Shaping a nanobody against an Exiguobacterium acetyltransferase

The target is a GCN5-related N-acetyltransferase from Exiguobacterium, a member of a family that transfers acetyl groups from acetyl-CoA. Its site combines strands, helices and loops, offering both hydrophobic and charged surfaces.

Target sequence: MGTIFLRPYQLSDAEQLLELNVKNQLHFEYWMPVKPQANAYTLTKQQERIEQMMENSLSDRSYAFGVFLTENNQLIGDVSAVFVERFPAETCMIGYQLDREHNGKGIMAEAVRQAARILFETHQFHRLRAEVMPENIGSIRVLEKVGFRREGLAKKSLYINGAWEDFILFALLKEEFLFD

The binder is a 126-residue nanobody that engages this site mainly through its third complementarity-determining region, CDR3.

Starting binder: EVQLVESGGGLVQPGGSLRLSCAASGRTSYRQPEAWFRQAPGQEREFVAGIYLSDGSTLYADSVRGRFTNSRDNSKNTLYLQMNSLRAEDTAVYYCAAELLLRNVYNLGFWWEIYWGQGTLVTVSS

In silico complex, binder last:
């Protein structure tokens, strides 16, 4: 129906996940405060990651959804929910990444919206949160298009590439989400 | 780079006891070991015991429940496996593992990484 669909990772996705990560290695790694291991880009390591994501989902510790093109089932990114806190918070933090060739086409906003629907309806979260560097205008726009609200600024909260960086705090409540 | 170092393996008679240790080498304490696995010759690696850092709860494989105790000394960043009532089928190389959630702060991605130790051999034989 739409341009993309989301589903949990399966072990059969390991080759596509490897291709995605190798293709985007420099782009993804530059903004990681802690870098992946030297052997991170092997098929075996992708299988291990998928197995861990499946186990964490079964135990309600985290969730991850591959983002696939409807036309050819190509894996182009993912949306994840981490730091799951159940009663009395019922909150998680979302993150997302997209293949560089698919940036700027409204795809990530649609992926985040689809993930939010799953998290609110299937997993019964009350609140989703996200953290974005102020200079990351693209991610700010993605979150605002989905309906996230700014709730504050975490000053100098994370050390990255030689500096302590600020993060804008965003949240979306289930009652604020437009399920249409 | 984080490395996990297991120690305490050796030869022990059936019914005996052995205590394994796993320490993270290097400077980072947020890459703490949390699980034990083992691999016998010709077999796939199997889960033995784990401890969840978030709430401290422990899990054991059915084959070791009641005989093995997984514990942690947070001040030393060290995971221990106390193995009692050892049996021949416990013979294996024992590995510790740490799970770390890596983060891409610009694209907002999250990346699970599993770190494995080199292993320590436990032989249970008469």
């Amino acid at each position: 129906m739409g341009t993309i669909f989301l589903r949990p990772y399966q072990l059969s996705d390991a080759e596509q996940l490897l291709e995605l990560n190798v293709k985007n290695q420099l782009h993804f790694e530059y903004w990681m405060p802690v870098k992946p291991q030297a052997n991170a880009y092997t098929l075996t390591k992708q299988q291990e990651r998928i197995e861990q994501m499946m186990e964490n989902s079964l135990s309600d510790r985290s969730y991850a959804f591959g983002v696939f093109l409807t036309e050819n089932n190509q894996l182009i990114g993912d949306v994840s929910a981490v730091f799951v806190e159940r009663f009395p918070a019922e909150t998680c933090m979302i993150g997302y990444q997209l293949d560089r060739e698919h940036n700027g086409k409204g795809i990530m906003a649609e992926a985040v919206r689809q993930a939010a629907r799953i998290l609110f309806e299937t997993h019964q979260f009350h609140r989703l949160r996200a953290e974005v560097m102020p200079e990351n205008i693209g991610s700010i726009r993605v979150l605002e298009k989905v309906g996230f609200r700014r709730e504050g600024l975490a000053k100098k909260s994370l050390y990255i590439n030689g500096a302590w960086e600020d993060f804008i705090l965003f949240a979306l409540l289930k009652e604020e989400f437009l399920f249409d | 780079e984080v490395q996990l170092v297991e120690s305490g393996g050796g030869l022990v008679q059936p019914g005996g006891s052995l205590r394994l240790s796993c320490a993270a080498s290097g400077r980072t304490s947020y890459r703490q070991p949390e699980a034990w696995f083992r691999q016998a010759p010709g077999q796939e690696r199997e889960f033995v015991a784990g401890i969840y850092l978030s709430d401290g709860s422990t899990l054991y494989a059915d084959s070791v429940r009641g005989r093995f105790t997984n514990s942690r000394d947070n001040s030393k960043n060290t995971l221990y496996l106390q193995m009692n009532s050892l049996r021949a089928e416990d013979t294996a190389v024992y590995y510790c593992a740490a799970e770390l959630l890596l983060r891409n702060v610009y694209n907002l991605g999250f990346w699970w990484e599993i770190y494995w130790g080199q292993g320590t051999l436990v032989t249970v034989s008469s």

Every structure and every effect on binding here is computed, not measured. Numbering is sequential along each chain and follows no antibody scheme. Replacements are always in the binder, and each mutant is built on and compared with the best design so far, the incumbent.

Mutant 1. L101Y/V105L alters two CDR3 residues. Leu101 rests on target Val82 and Phe83, while Val105 pairs its backbone with target Trp31 and nestles against Pro33, Leu158, Ile160 and Phe167. The pair is predicted to reduce affinity. No reliable pose emerges, so crowding by the larger side chains is only a guess.

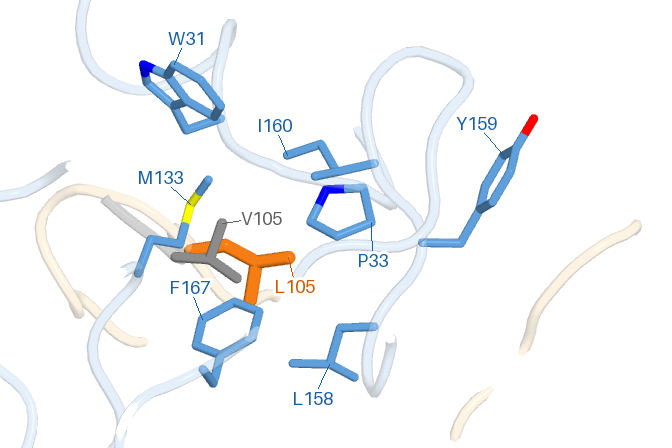
V105L near target Trp31, Pro33, Leu158, Ile160 and Phe167, with the old side chain gray, the new one orange and target residues blue. The close-ups each come from a single predicted structure, whose polar contacts are dashed; the description keeps to bonds found in a majority of the models.

Mutant 2. L108M/I114R also lies in CDR3. Leu108 pairs its backbone with target Tyr96 and touches Val132; Ile114 lies against target Glu48 and Gln52. The model favors this interaction, making the mutant the incumbent. Both positions keep their contacts, while Met108 adds target Gly95 and Arg114 forms a salt bridge with target Glu55. Better filling and charge pairing may both contribute.

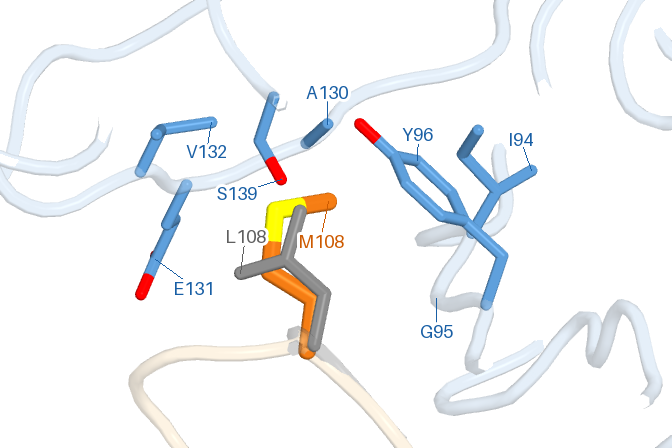
L108M beside target Gly95, Tyr96 and Val132.

Mutant 3. In Y52W/E99D, CDR2's Tyr52 starts against target Glu55 and Arg61, with a backbone hydrogen bond to Ser59. CDR3's Glu99 touches target Gln52 and pairs with Arg61, but sits near the like-charged Glu55. Computationally, the mutant binds more favorably, and both replacements carry forward. Trp52 keeps the packing without the Ser59 bond. The shorter Asp99 retains the salt bridge, hydrogen-bonds to Gln52 and clears Glu55, possibly easing repulsion.

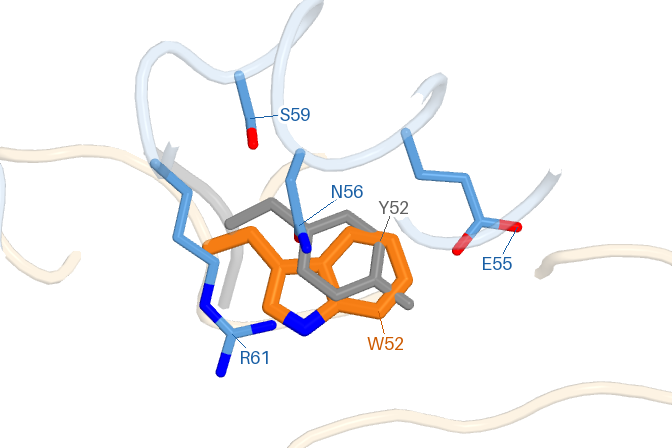
Y52W among target Glu55, Asn56, Ser59 and Arg61.

Mutant 4. R103K/G109T changes CDR3's Arg103, which forms a salt bridge with target Glu131, and Gly109, whose backbone bonds to that of target Tyr96. In the model, it plausibly binds worse. Lys103 keeps the bridge, but Thr109 loses the backbone bond and touches target Gln97. A branched side chain may prevent close strand pairing, though the lysine could share the blame.

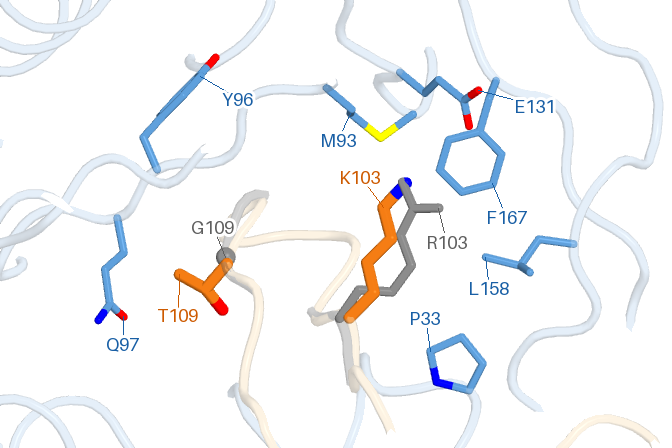
R103K/G109T with target Tyr96, Gln97 and Glu131.

Mutant 5. Y106E/R114N replaces Tyr106, a CDR3 residue that leans on target Trp31 and bonds through its backbone to Asn136, and Arg114, the partner of target Glu55. This mutant is expected to bind far less tightly. The model cannot place it with confidence. Removing an aromatic ring and a positive charge could each be costly.

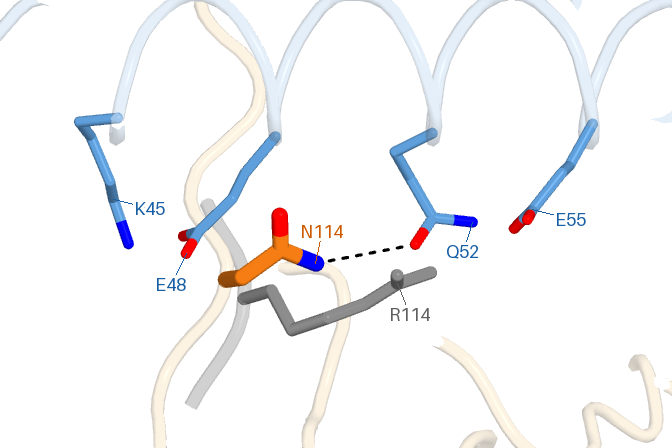
R114N near target Lys45, Glu48, Gln52 and Glu55.

Mutant 6. D99P/F110I changes Asp99, bonded to target Gln52 and Arg61, and CDR3's Phe110, which covers target Val82, Met93 and Gly95. According to the prediction, it binds much worse. Pro99 merely touches Gln52, and Ile110 reaches target Ser80 and Val82 but neither Met93 nor Gly95. Lost polar bonds, proline's rigidity and poorer coverage of the strands are all candidate causes.

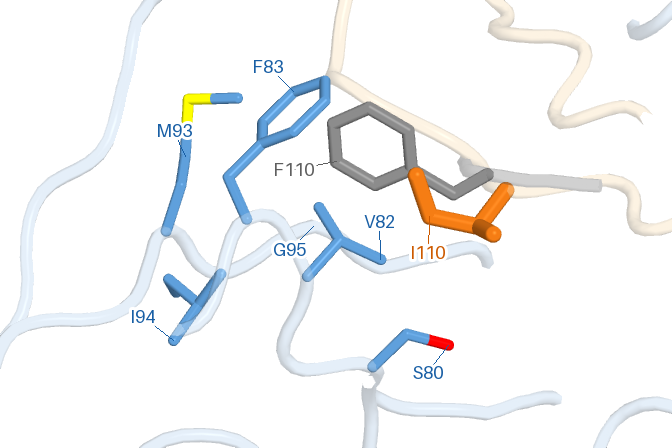
F110I over target Ser80, Val82, Met93 and Gly95.

Mutant 7. R103K/Y106R replaces the arginine paired with target Glu131 and the tyrosine resting on target Trp31. The computed effect is a large drop in affinity. Both new residues keep those contacts, although binder Asp99 loses its bridge to target Arg61. The local contacts explain little; perhaps a flexible, charged chain substitutes poorly for a ring against tryptophan.

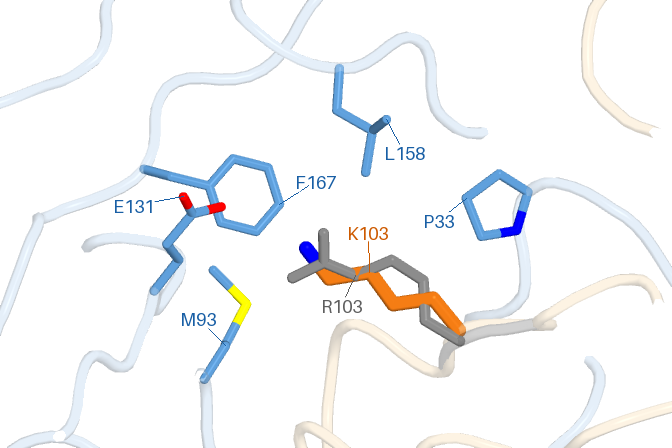
R103K near target Met93, Glu131 and Phe167.

Mutant 8. R27S/R103K changes CDR1's Arg27, which has no lasting target contact, and again the partner of target Glu131. Binding is predicted to be disfavored. Ser27 also stays clear and Lys103 keeps the bridge, so the contacts show no cause. Arginine's broad guanidinium group may suit position 103 better, but an indirect effect from position 27 remains possible.

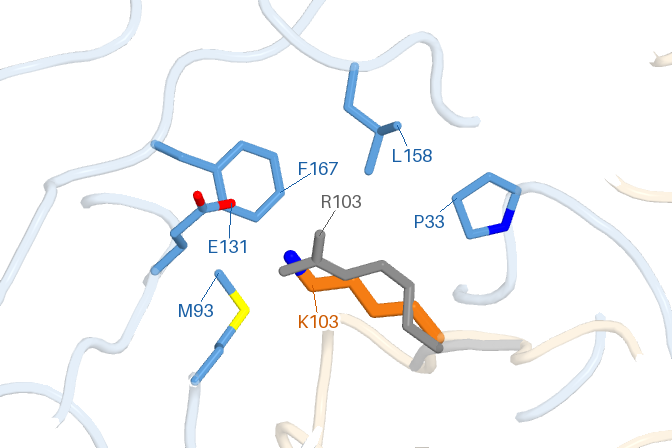
R103K with target Pro33, Glu131 and Leu158.

Mutant 9. P33K/S57T replaces Pro33 in CDR1 and Ser57 in CDR2, neither in steady contact with the target. Its computed binding compares favorably, and it becomes the incumbent. Lys33 forms a salt bridge with target Glu55, and Thr57 hydrogen-bonds to target Arg61. That arginine also gains binder Asp55 as a partner while losing binder Glu34 and Asp99. The benefit probably comes from this rearranged polar network.

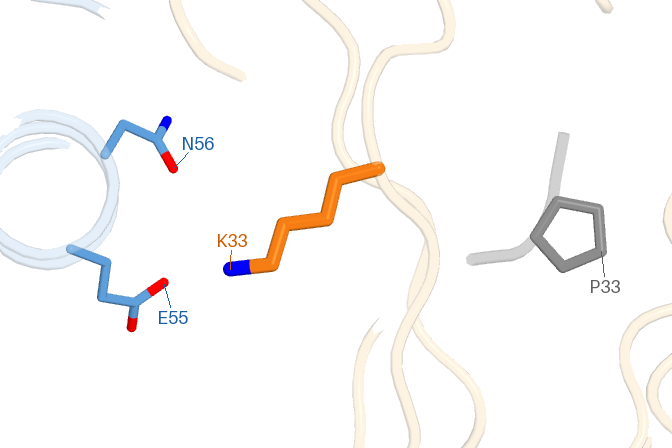
P33K near target Glu55 and Asn56, with the old binder laid onto the new pose.

Mutant 10. W52K/Y106M replaces two aromatics: Trp52, now against target Asn56 and Arg61, and Tyr106, against target Trp31 and Asn136. The model suggests it binds much worse. Met106 keeps the contacts, but Lys52 brings positive charge beside Arg61, which loses its bonds to binder Asp55 and Thr57. Repulsion is a likely cause, perhaps compounded by losing the ring at 106.

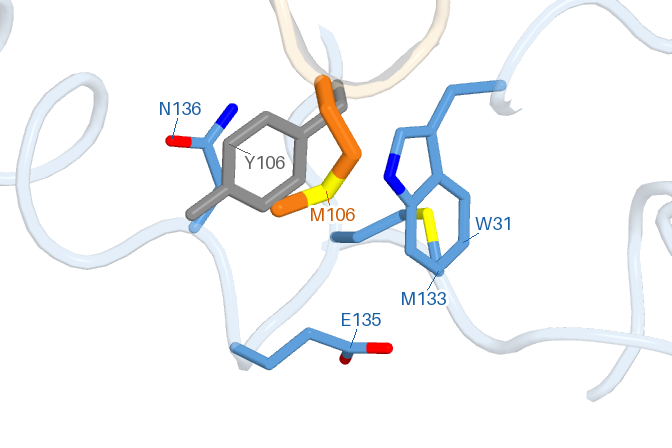
Y106M beside target Trp31, Met133 and Asn136.

Mutant 11. M108T/F110L changes the residues lying along the target's strands, Met108 on Tyr96 and Val132, and Phe110 on Val82, Phe83, Met93 and Gly95. It should, by prediction, bind less tightly. Thr108 only grazes the surface and loses its backbone bond, while Leu110 touches just target Ser80 and Val82. These smaller side chains apparently underfill the site.

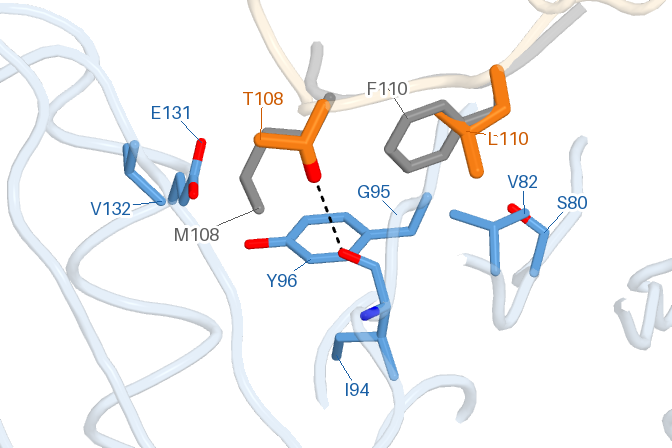
M108T/F110L along target Ser80, Val82, Gly95, Tyr96 and Val132.

Mutant 12. L102W/R114Q replaces CDR3's Leu102, which sits on target Met32, Val34 and Pro36, along with Arg114, paired with target Glu55. The prediction has it binding worse. Trp102 trades Pro36 for target Pro33 and hydrogen-bonds to the Val34 backbone. Gln114 keeps its backbone bonds but gives up the salt bridge and the packing on target Glu48, losses that may outweigh the new bond.

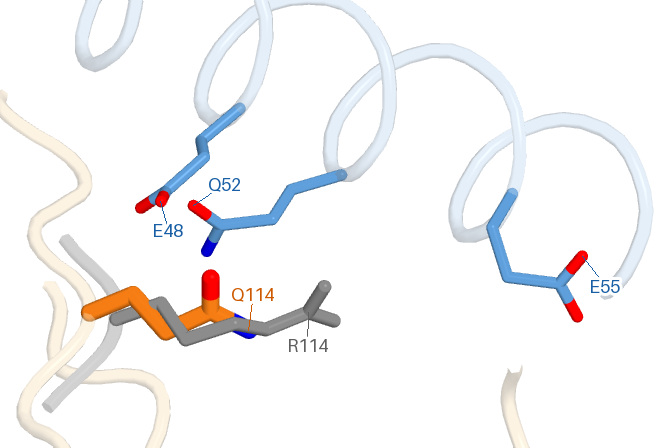
R114Q beside target Glu48, Gln52 and Glu55.

Mutant 13. Y30H/N107Y changes CDR1's Tyr30, now touching target Val34, and CDR3's Asn107, hydrogen-bonded to target His27. The pair is predicted to be roughly affinity-neutral, and the incumbent stays. His30 only brushes Val34, while Tyr107 exchanges its hydrogen bond for packing on target His27, Phe28 and Trp31. Gains and losses may cancel.

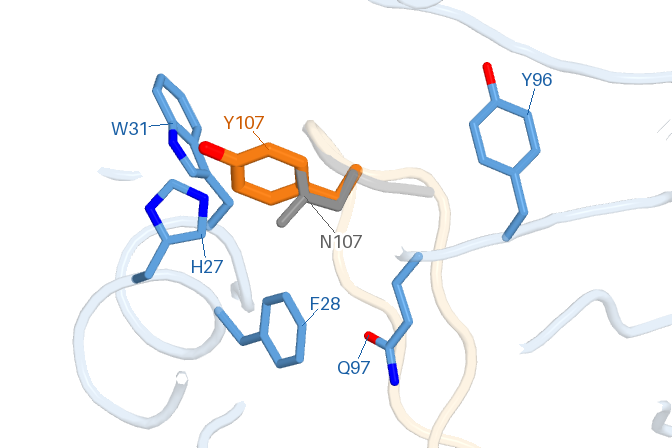
N107Y against target His27, Phe28 and Trp31.

Mutant 14. Y106E/R114Q again replaces the ring on target Trp31 and the charge facing target Glu55. The model strongly disfavors the interaction. Glu106 finds hydrogen bonds to target His27, Trp31 and Ser139, while Gln114 retains only backbone bonds. The new polar contacts seem unable to offset losing a ring and a salt bridge.

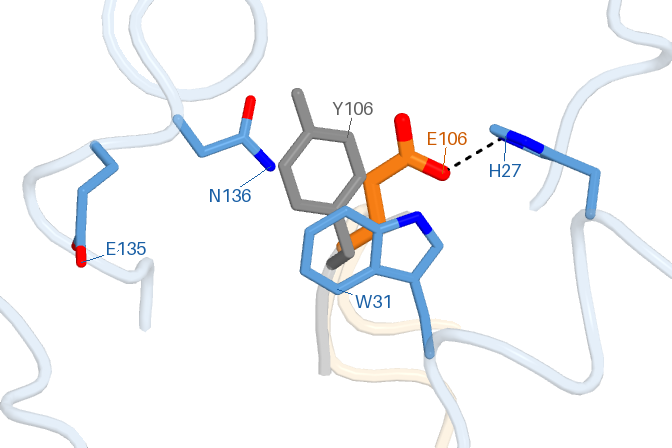
Y106E among target His27, Trp31, Glu135 and Asn136.

Mutant 15. D55E/R103S alters two salt bridges, from CDR2's Asp55 to target Arg61 and from Arg103 to target Glu131. Computationally, it binds far less favorably. The binder's new Glu55 keeps its bridge, but Ser103 hardly reaches the target, and binder Leu102, Asn104 and Thr57 each lose a contact. Losing the Glu131 pairing is the likelier cause, though it is not isolated.

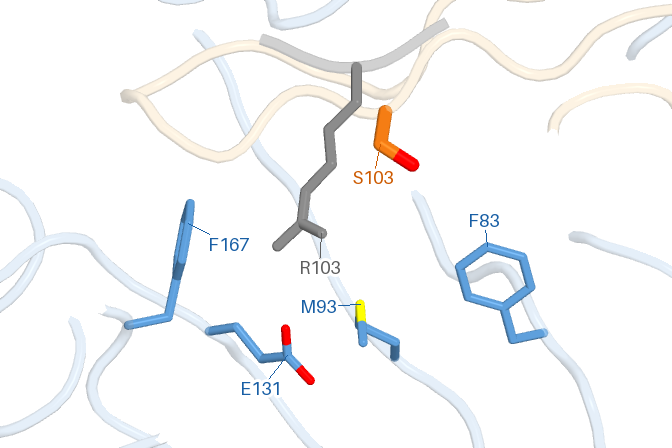
R103S near target Phe83, Met93, Glu131 and Phe167.

The best design is mutant 9, which carries P33K/Y52W/S57T/E99D/L108M/I114R. It is predicted to bind far better than the starting nanobody, with a confidently modelled interface.

Final binder: EVQLVESGGGLVQPGGSLRLSCAASGRTSYRQKEAWFRQAPGQEREFVAGIWLSDGTTLYADSVRGRFTNSRDNSKNTLYLQMNSLRAEDTAVYYCAADLLLRNVYNMGFWWERYWGQGTLVTVSS

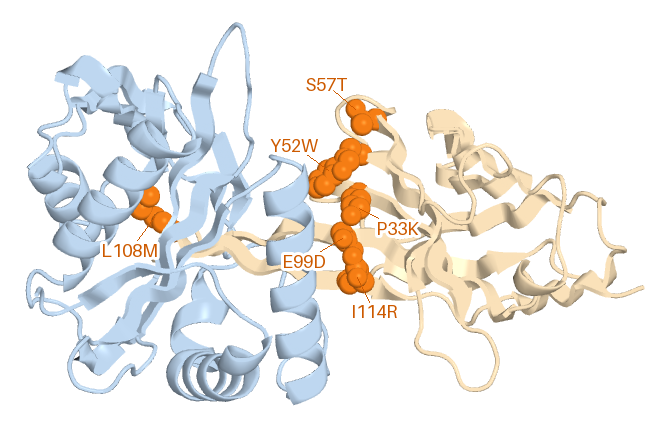
The final complex, with the target pale blue, the binder pale orange and side chains that differ from the start as orange spheres.

Because replacements come in pairs, preferences at single positions are inferences. The predictions favor a largely hydrophobic CDR3 core: compact Val105 and aromatic Tyr106 at target Trp31, long Met108 and tiny Gly109 pairing their backbones with target Tyr96, and the Phe110 ring across the strands. Binder Trp111 and Glu113, never varied, also make extensive contacts.

Around that core, the predictions favor matched charges. Target Glu131 takes arginine at binder position 103, and target Glu55 takes Lys33 and Arg114. Target Arg61 suits an aromatic at 52, an acid at 55 and threonine at 57. Positions 30 and 107 look more tolerant. The predictions argue against positive charge beside Arg61, smaller side chains at 108 or 110, and dropping the arginines at 103 or 114. Every mutant lacking Tyr106 is predicted to bind far worse, even when its contacts appear preserved.